# A minibinder against a nucleotidyltransferase domain-containing protein

The target was a nucleotidyltransferase domain-containing protein from the Terrabacteria group, possibly a single domain of it.

Target sequence: MGAEGAREPVTAGAENAPHTGATGIPDQVRSALRACFQAYPWVKRVLVFGSRARGDAEERSDIDLAVEAPGASEHQWLELYFAIEELDTLLKIDLVRLEHASDELRREILSHGVTVYERS

Starting binder, 87 residues: SEEELIERAERLLRSAFREAERIRDVDEAMELWRFVKRLLRRIFRIMLRLSDDPEKVLKRFKENKRRLRKGILEVIDRVREEERRRQ

The two are predicted to dock like this:
């Protein structure tokens, strides 16, 4: 007999609260995000902010991401937007382009955000 | 035309919500979510190519996605409640 009560695959936002790391993002979703950003060479760094960065997020809380993408065209930005929208999650992912954010928001993100992805 | 694509997206959502009424487990809800999301993306990418106002098209896409997500989450909540009541 294998493990009792073998579970169906865990899908973020659809089942019990999965494990999260320092970013507050469920591990499966975090890994998918990183793989997605890796495919876009013009993405330099991504930070999570908001409730998941503060550590007070709930299971269905939005994932607020600030994307550092200097020099990206509007077409490139749109391709990333749709790629993120295709991720296998029910969690709402909100992208903020760091270069277009207000000065106040940019300062908050850079002061309190948690790095999710950084291109080496 | 852009108007025809808007109507197609609306019909897709209505059809999805009718299908959702018969869903009895979380995996079926997730499959419906994935399928409808993919079709919405295709419709809206075509709409973007045809539109003079891409910001408006993107706003419509976000709203359709929001409506879909809300409906799917309601199904999942219903299914989980039904499971609790069987105990």

The site combined a target helix, bearing Leu78, Tyr81, Phe82, Glu85 and Glu86, with loops carrying Glu59, Arg60 and Leu87 through Lys92. The binder met it with helices 2 and 3. All structures and binding effects here were computed, not measured, and would need confirming by experiment.

## Along the target helix and its neighboring loops

Trial 1 made R41K in binder helix 2, where Arg41 lay against target Phe82 and formed a salt bridge with Glu86. With R41K in place, predicted binding stayed about level. Lysine kept both interactions, suggesting that either positive side chain could serve. The starting design was retained.

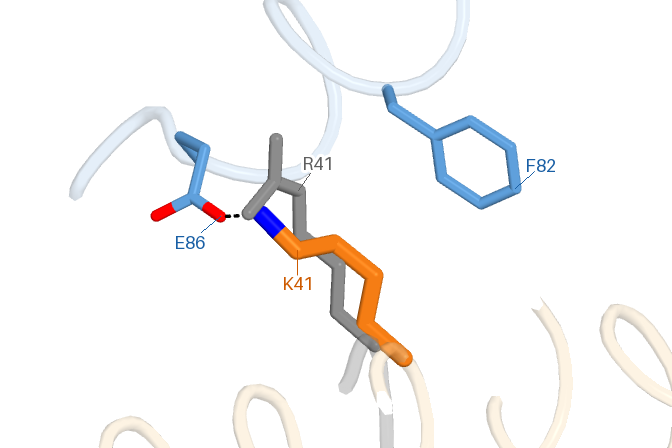
R41K beside target Phe82 and Glu86, with the old side chain gray, the new one orange and target residues blue. Only one of the repeated predictions is pictured each time, with dashes for its possible hydrogen bonds; the text goes by what most predictions agree on, which may be fewer bonds.

Trial 2 made R45T+L73V. Binder Arg45 had paired with target Glu79 and touched Phe82, while Leu73, in binder helix 3, rested on target Arg60 and Leu90. The variant was expected to bind far more weakly than the best design so far. It could not be placed reliably on the target, so no contacts showed which shortened side chain mattered.

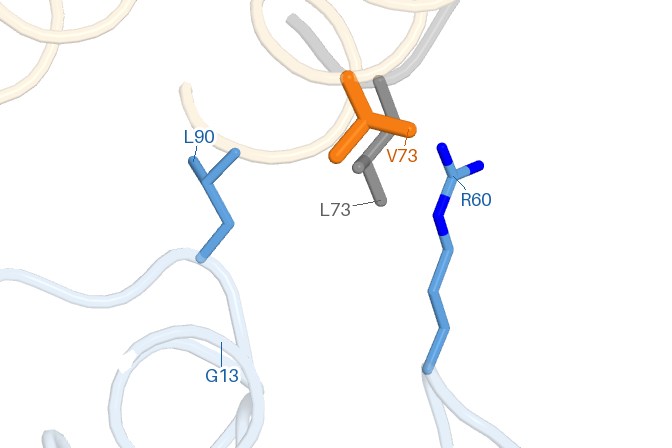
L73V with target Gly13, Arg60 and Leu90.

Trial 3 made V26E+P54F+E63A, at binder positions that had no consistent target contact. The combination appeared to improve modelled binding and was carried forward. Phe54, in binder helix 3, now met target Leu78, while the other two stayed out of the interface. The binder shifted, bringing its Met30 to target Thr89, its Phe44 to Phe82 and its Arg80 into a salt bridge with Glu59. Its Arg45 left target Glu79 and Phe82. Added hydrophobic packing was a plausible cause, although no change was tested alone.

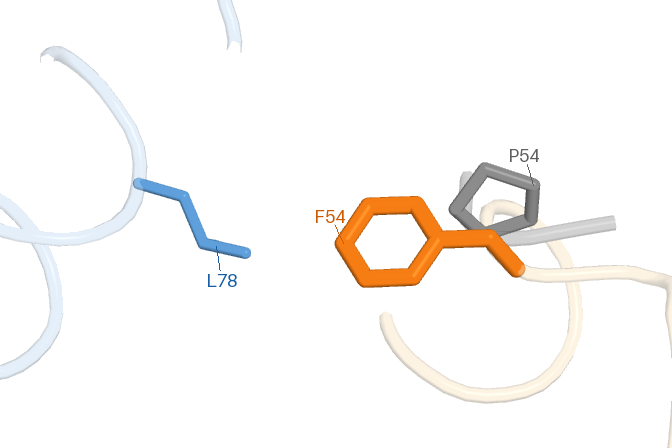
P54F with target Leu78.

Trial 4 made R34A+R69W. Binder Arg34 had formed a salt bridge with target Asp88, and binder Arg69 had lain against target Leu90, hydrogen-bonding to its backbone. The changes seemed to hurt predicted binding badly. No dependable bound arrangement emerged, and the loss of either arginine could have been responsible.

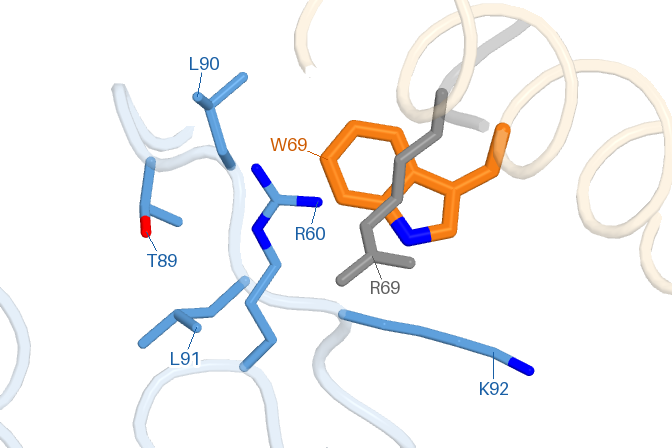
R69W with target Arg60 and Thr89 through Lys92.

Trial 5 examined R41Q+L73I+R80Q. Binder Arg41 had contacted target Phe82 and Glu86, binder Leu73 had met Arg60 and Leu90, and binder Arg80 had paired with Glu59. Computed binding was greatly diminished. The glutamines could not keep the salt bridges, and binder Ile73 only grazed target Arg60, so lost charge pairing and looser packing may both have contributed.

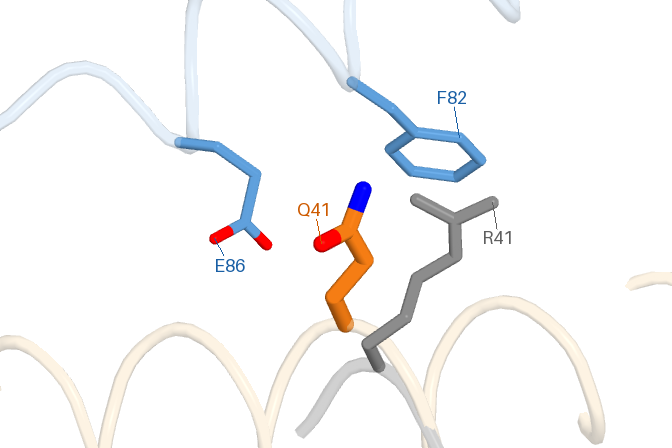
R41Q with target Phe82 and Glu86.

Trial 6 made R69M alone, replacing the binder arginine that bonded to the backbone of target Leu90. With R69M in place, predicted binding fell sharply. The binder's placement became uncertain. Methionine offers a long nonpolar chain but no side-chain hydrogen-bond donor, which suggested that packing alone was insufficient here.

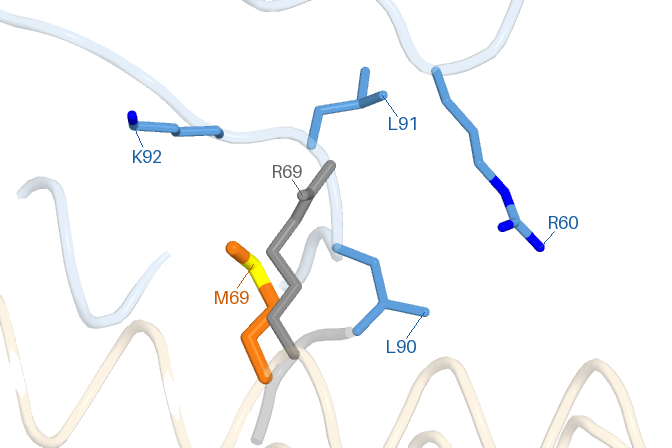
R69M with target Arg60, Leu90, Leu91 and Lys92.

Trial 7 made R80N, late in binder helix 3, where Arg80 paired with target Glu59 but also sat near the like-charged Arg60. The variant was expected to bind much more weakly than the best design so far. Asparagine, short and neutral, made no lasting target contact. The salt bridge was apparently worth more than any relief from repulsion.

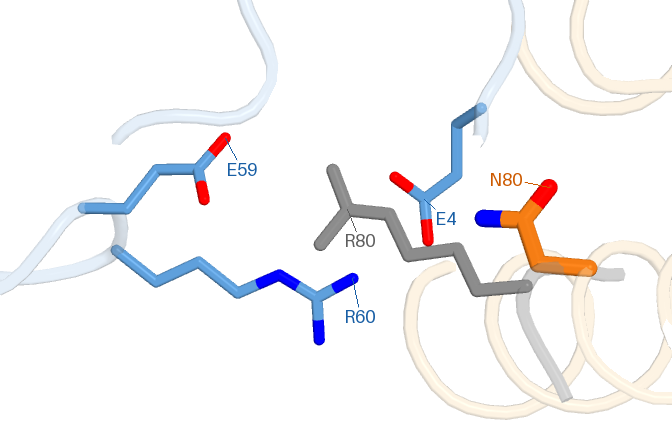
R80N with target Glu4, Glu59 and Arg60.

Trial 8 made W33H+L58M. Binder Trp33 had hydrogen-bonded to the backbone of target Thr89 and leaned on Leu90, while binder Leu58 only brushed target Tyr81 and Phe82. The pair appeared to impair modelled binding. Binder Met58 settled against target Leu78, Tyr81 and Phe82, and binder His33 still touched Leu90 but lacked the backbone bond. Binder Phe44 also left target Phe82. The new packing perhaps could not repay those losses.

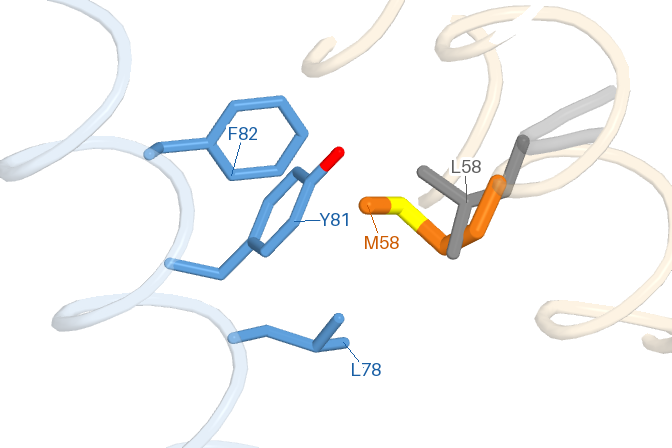
L58M with target Leu78, Tyr81 and Phe82.

## Around target Asp88 and Lys92, and on binder helix 1

Trial 9 made R34K+D77E, where binder Arg34 paired with target Asp88 and binder Asp77 with target Arg60. The changes seemed to hurt predicted binding severely. Both charges were preserved, yet no reliable complex resulted, hinting that side-chain length or shape mattered at one or both positions.

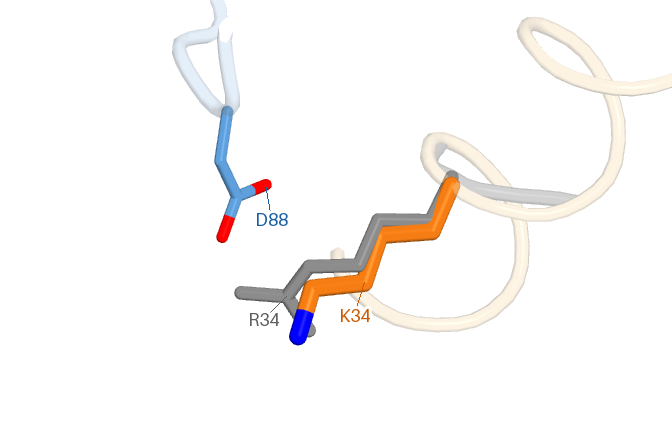
R34K with target Asp88.

Trial 10 examined R66D in binder helix 3, where Arg66 had no regular target partner. Computed binding was enhanced, and the change was kept. The aspartate made only glancing contact with target Lys92. Replacing a positive charge with a negative one near that lysine probably improved the electrostatics, although no salt bridge appeared.

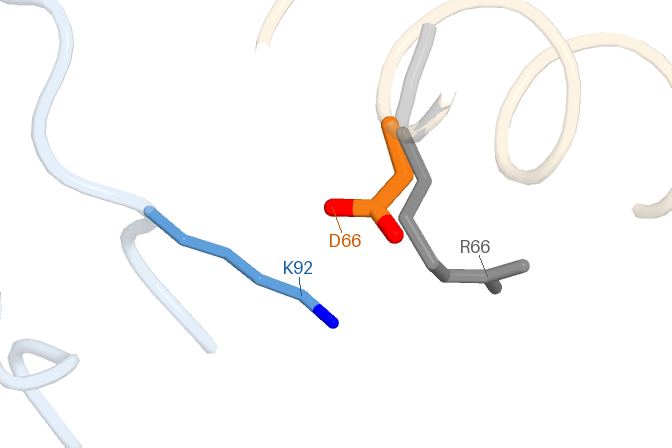
R66D with target Lys92.

Trial 11 made M30E+R34K+D66Q. Binder Met30 had rested on target Asp88 and Leu90, binder Arg34 had paired with Asp88, and binder Asp66 had grazed Lys92. With these changes in place, predicted binding fell steeply. The new lysine kept the salt bridge and the glutamine lay against target Lys92, but the glutamate found no partner, and binder Leu73 lost target Leu90. A negative charge near target Asp88 may have been one of several costs.

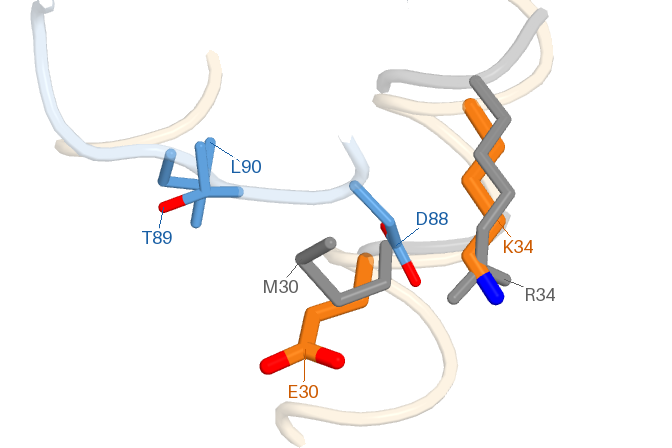
M30E+R34K with target Asp88, Thr89 and Leu90.

Trial 12 made E7R in binder helix 1, where Glu7 had no sustained target contact. The variant was expected to bind about as tightly as the best design so far, and was not adopted. Arginine also stayed clear of the target, probably too distant for the charge reversal to matter.

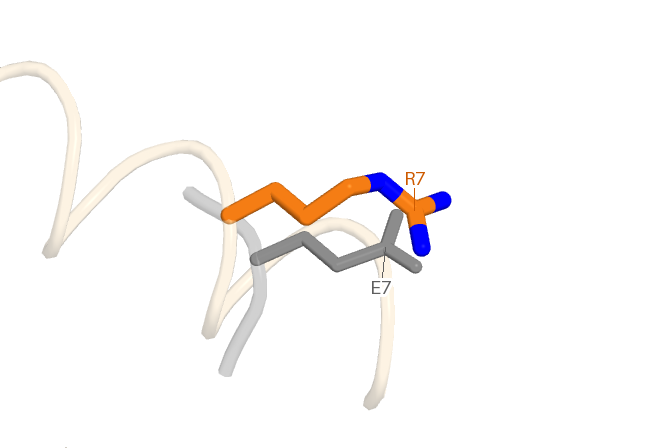
E7R, with no target residue near enough to draw.

## Around target Glu59, Arg60 and Leu90

Trial 13 made R69E+R80M, replacing the binder arginines that engaged the target's Leu90 backbone and Glu59. The pair appeared to impair modelled binding greatly. The binder moved, and its Glu69 paired with target Lys92 but approached the like-charged Glu85. Binder Met80 made no stable contact, and binder Ile72 left target Leu90. The new salt bridge apparently could not replace what the arginines had supplied.

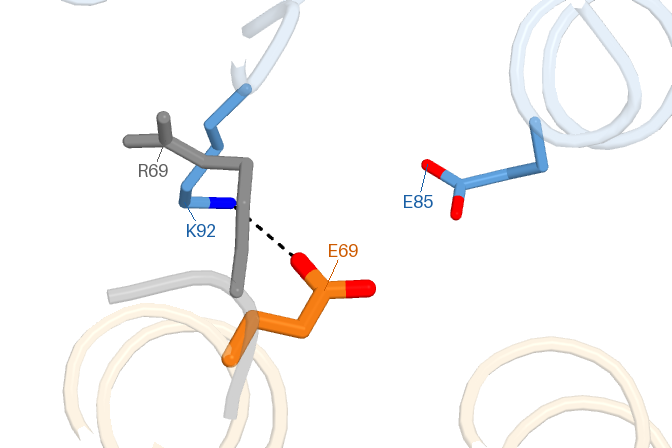
R69E with target Glu85 and Lys92, the old binder overlaid on the new pose.

Trial 14 made R34K+R80Q, at the binder's salt bridges to target Asp88 and Glu59. The changes seemed to hurt predicted binding heavily. Lysine still paired with target Asp88, whereas glutamine lost Glu59 and merely skimmed Arg60. Given the R80N result, binder position 80 was the likelier cause, though R34K was not cleared.

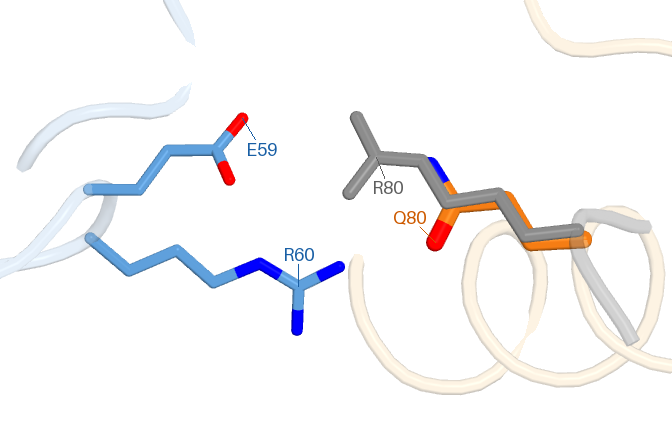
R80Q with target Glu59 and Arg60.

Trial 15 examined D77T, at the binder aspartate that paired with target Arg60. Computed binding was sharply diminished. Threonine scarcely reached that arginine, and the bridge from binder Arg80 to target Glu59 vanished too, suggesting that one charge pair helped position its neighbor.

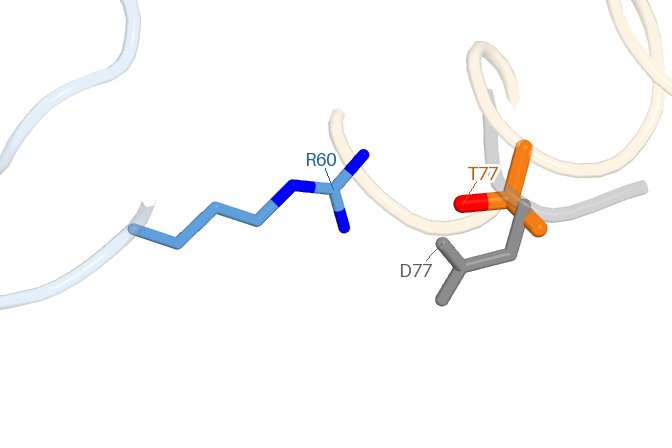
D77T with target Arg60.

Trial 16 made D66I+R80Q. Binder Asp66 had lightly touched target Lys92, and binder Arg80 had paired with Glu59. With both changes in place, predicted binding dropped far. Isoleucine still grazed target Lys92, glutamine had no dependable contact, and binder Phe54 left target Leu78. Removing charges complementary to the target was a likely explanation.

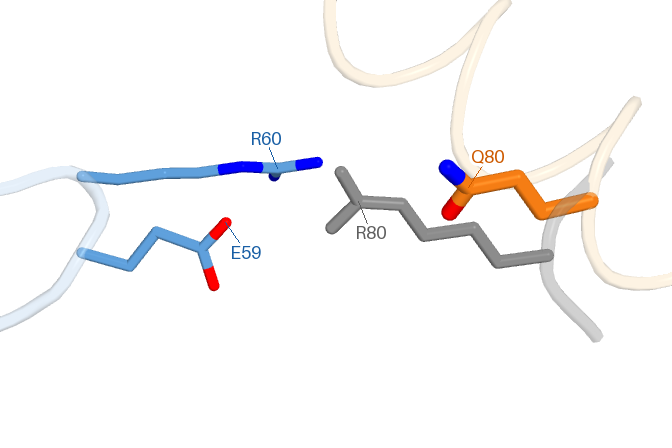
R80Q with target Glu59 and Arg60.

Trial 17 made R34K+L73I, where binder Arg34 paired with target Asp88 and binder Leu73 spanned target Arg60 and Leu90. The variant was expected to bind far more weakly than the best design so far. Lysine preserved the salt bridge, while isoleucine kept target Arg60 but lost Leu90. Branching close to the backbone may have fitted poorly, as valine's might have in trial 2, but the lysine could also have contributed.

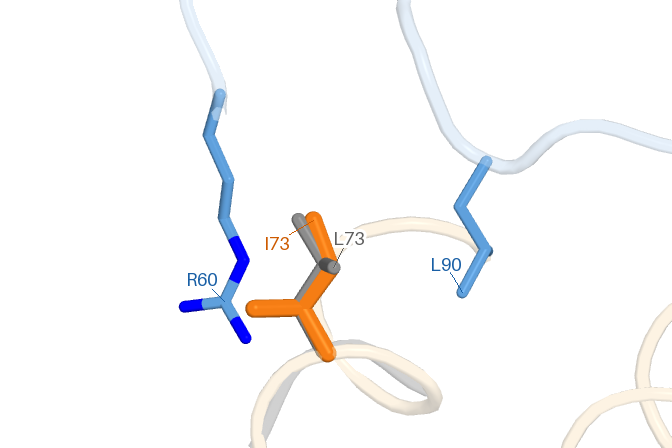
L73I with target Arg60 and Leu90.

Trial 18 made D77L, again at the binder's acidic partner for target Arg60. The change seemed to hurt modelled binding greatly. Leucine made no persistent contact, and a new salt bridge between binder Asp66 and target Lys92 did not compensate. Together with D77T, this pointed to a need for negative charge at binder position 77.

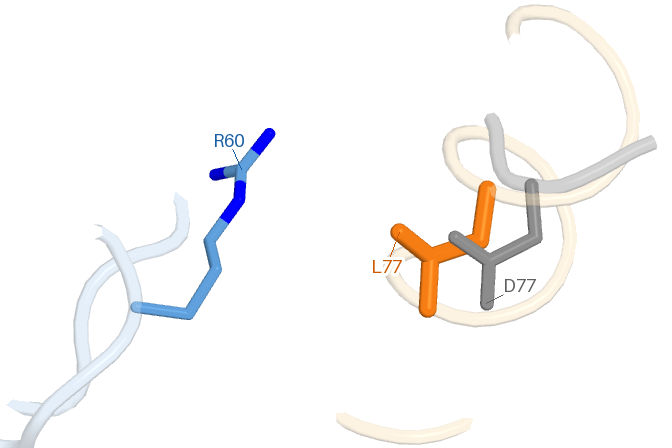
D77L with target Arg60.

Trial 19 examined K70A+L73Y in binder helix 3. Lys70 had lacked a consistent target contact, while Leu73 lay on target Arg60 and Leu90. Predicted binding was enhanced, and both changes were kept. Tyrosine held both partners, alanine stayed out of contact, and binder Asp66 formed a salt bridge with target Lys92. An aromatic ring may have covered the arginine and leucine better, or removing binder Lys70 may have freed the nearby aspartate. The two effects were not separated.

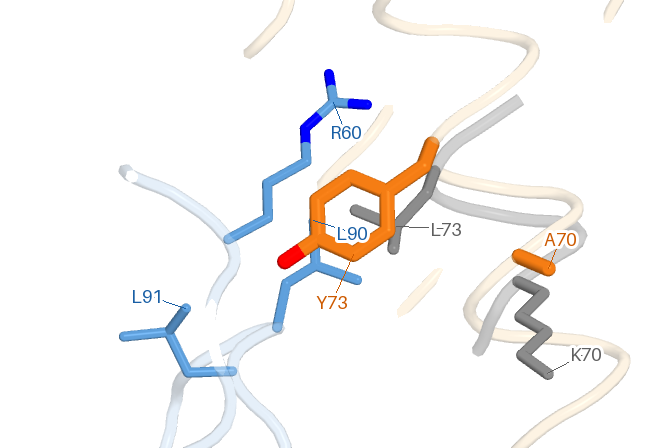
K70A+L73Y with target Arg60, Leu90 and Leu91.

## The whole interface

The best design overall came from trial 19 and carried V26E+P54F+E63A+R66D+K70A+L73Y. It was predicted to bind far better than the start, with a confidently modelled interface.

Final sequence: SEEELIERAERLLRSAFREAERIRDEDEAMELWRFVKRLLRRIFRIMLRLSDDFEKVLKRFKANKDRLRAGIYEVIDRVREEERRRQ

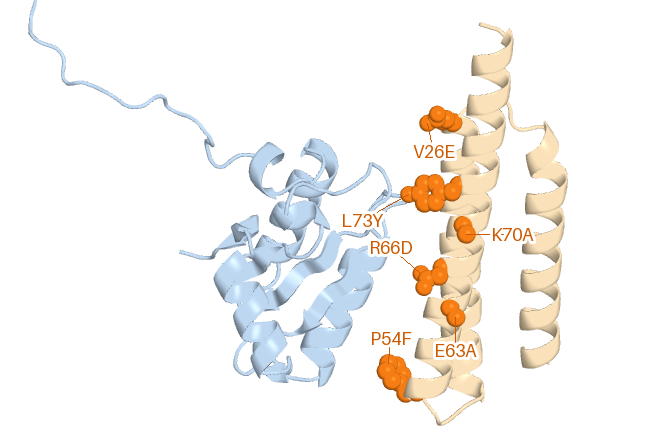
The final complex, with the target pale blue, the binder pale orange and side chains that differ from the start as orange spheres.

The predictions favored a binder with well-matched polar partners for the target's loops. Single changes gave the clearest support to binder Arg69 at the target Leu90 backbone, binder Asp77 opposite Arg60, binder Arg80 opposite Glu59, and binder Asp66 near Lys92. Binder Trp33 at the target Thr89 backbone and binder Arg34 opposite Asp88 also looked worth keeping, though only combined changes tested them. Binder position 41 accepted arginine or lysine opposite target Glu86.

The favored design also set large aromatic side chains against the target: binder Phe44 and Phe61 on target Phe82, binder Phe54 on Leu78, and binder Tyr73 across Arg60 and Leu90, the last two introduced alongside other changes. The predictions argued against neutral replacements at binder positions 69, 77 and 80 and, less certainly, against glutamate at 30, lysine at 34, and valine or isoleucine at 73.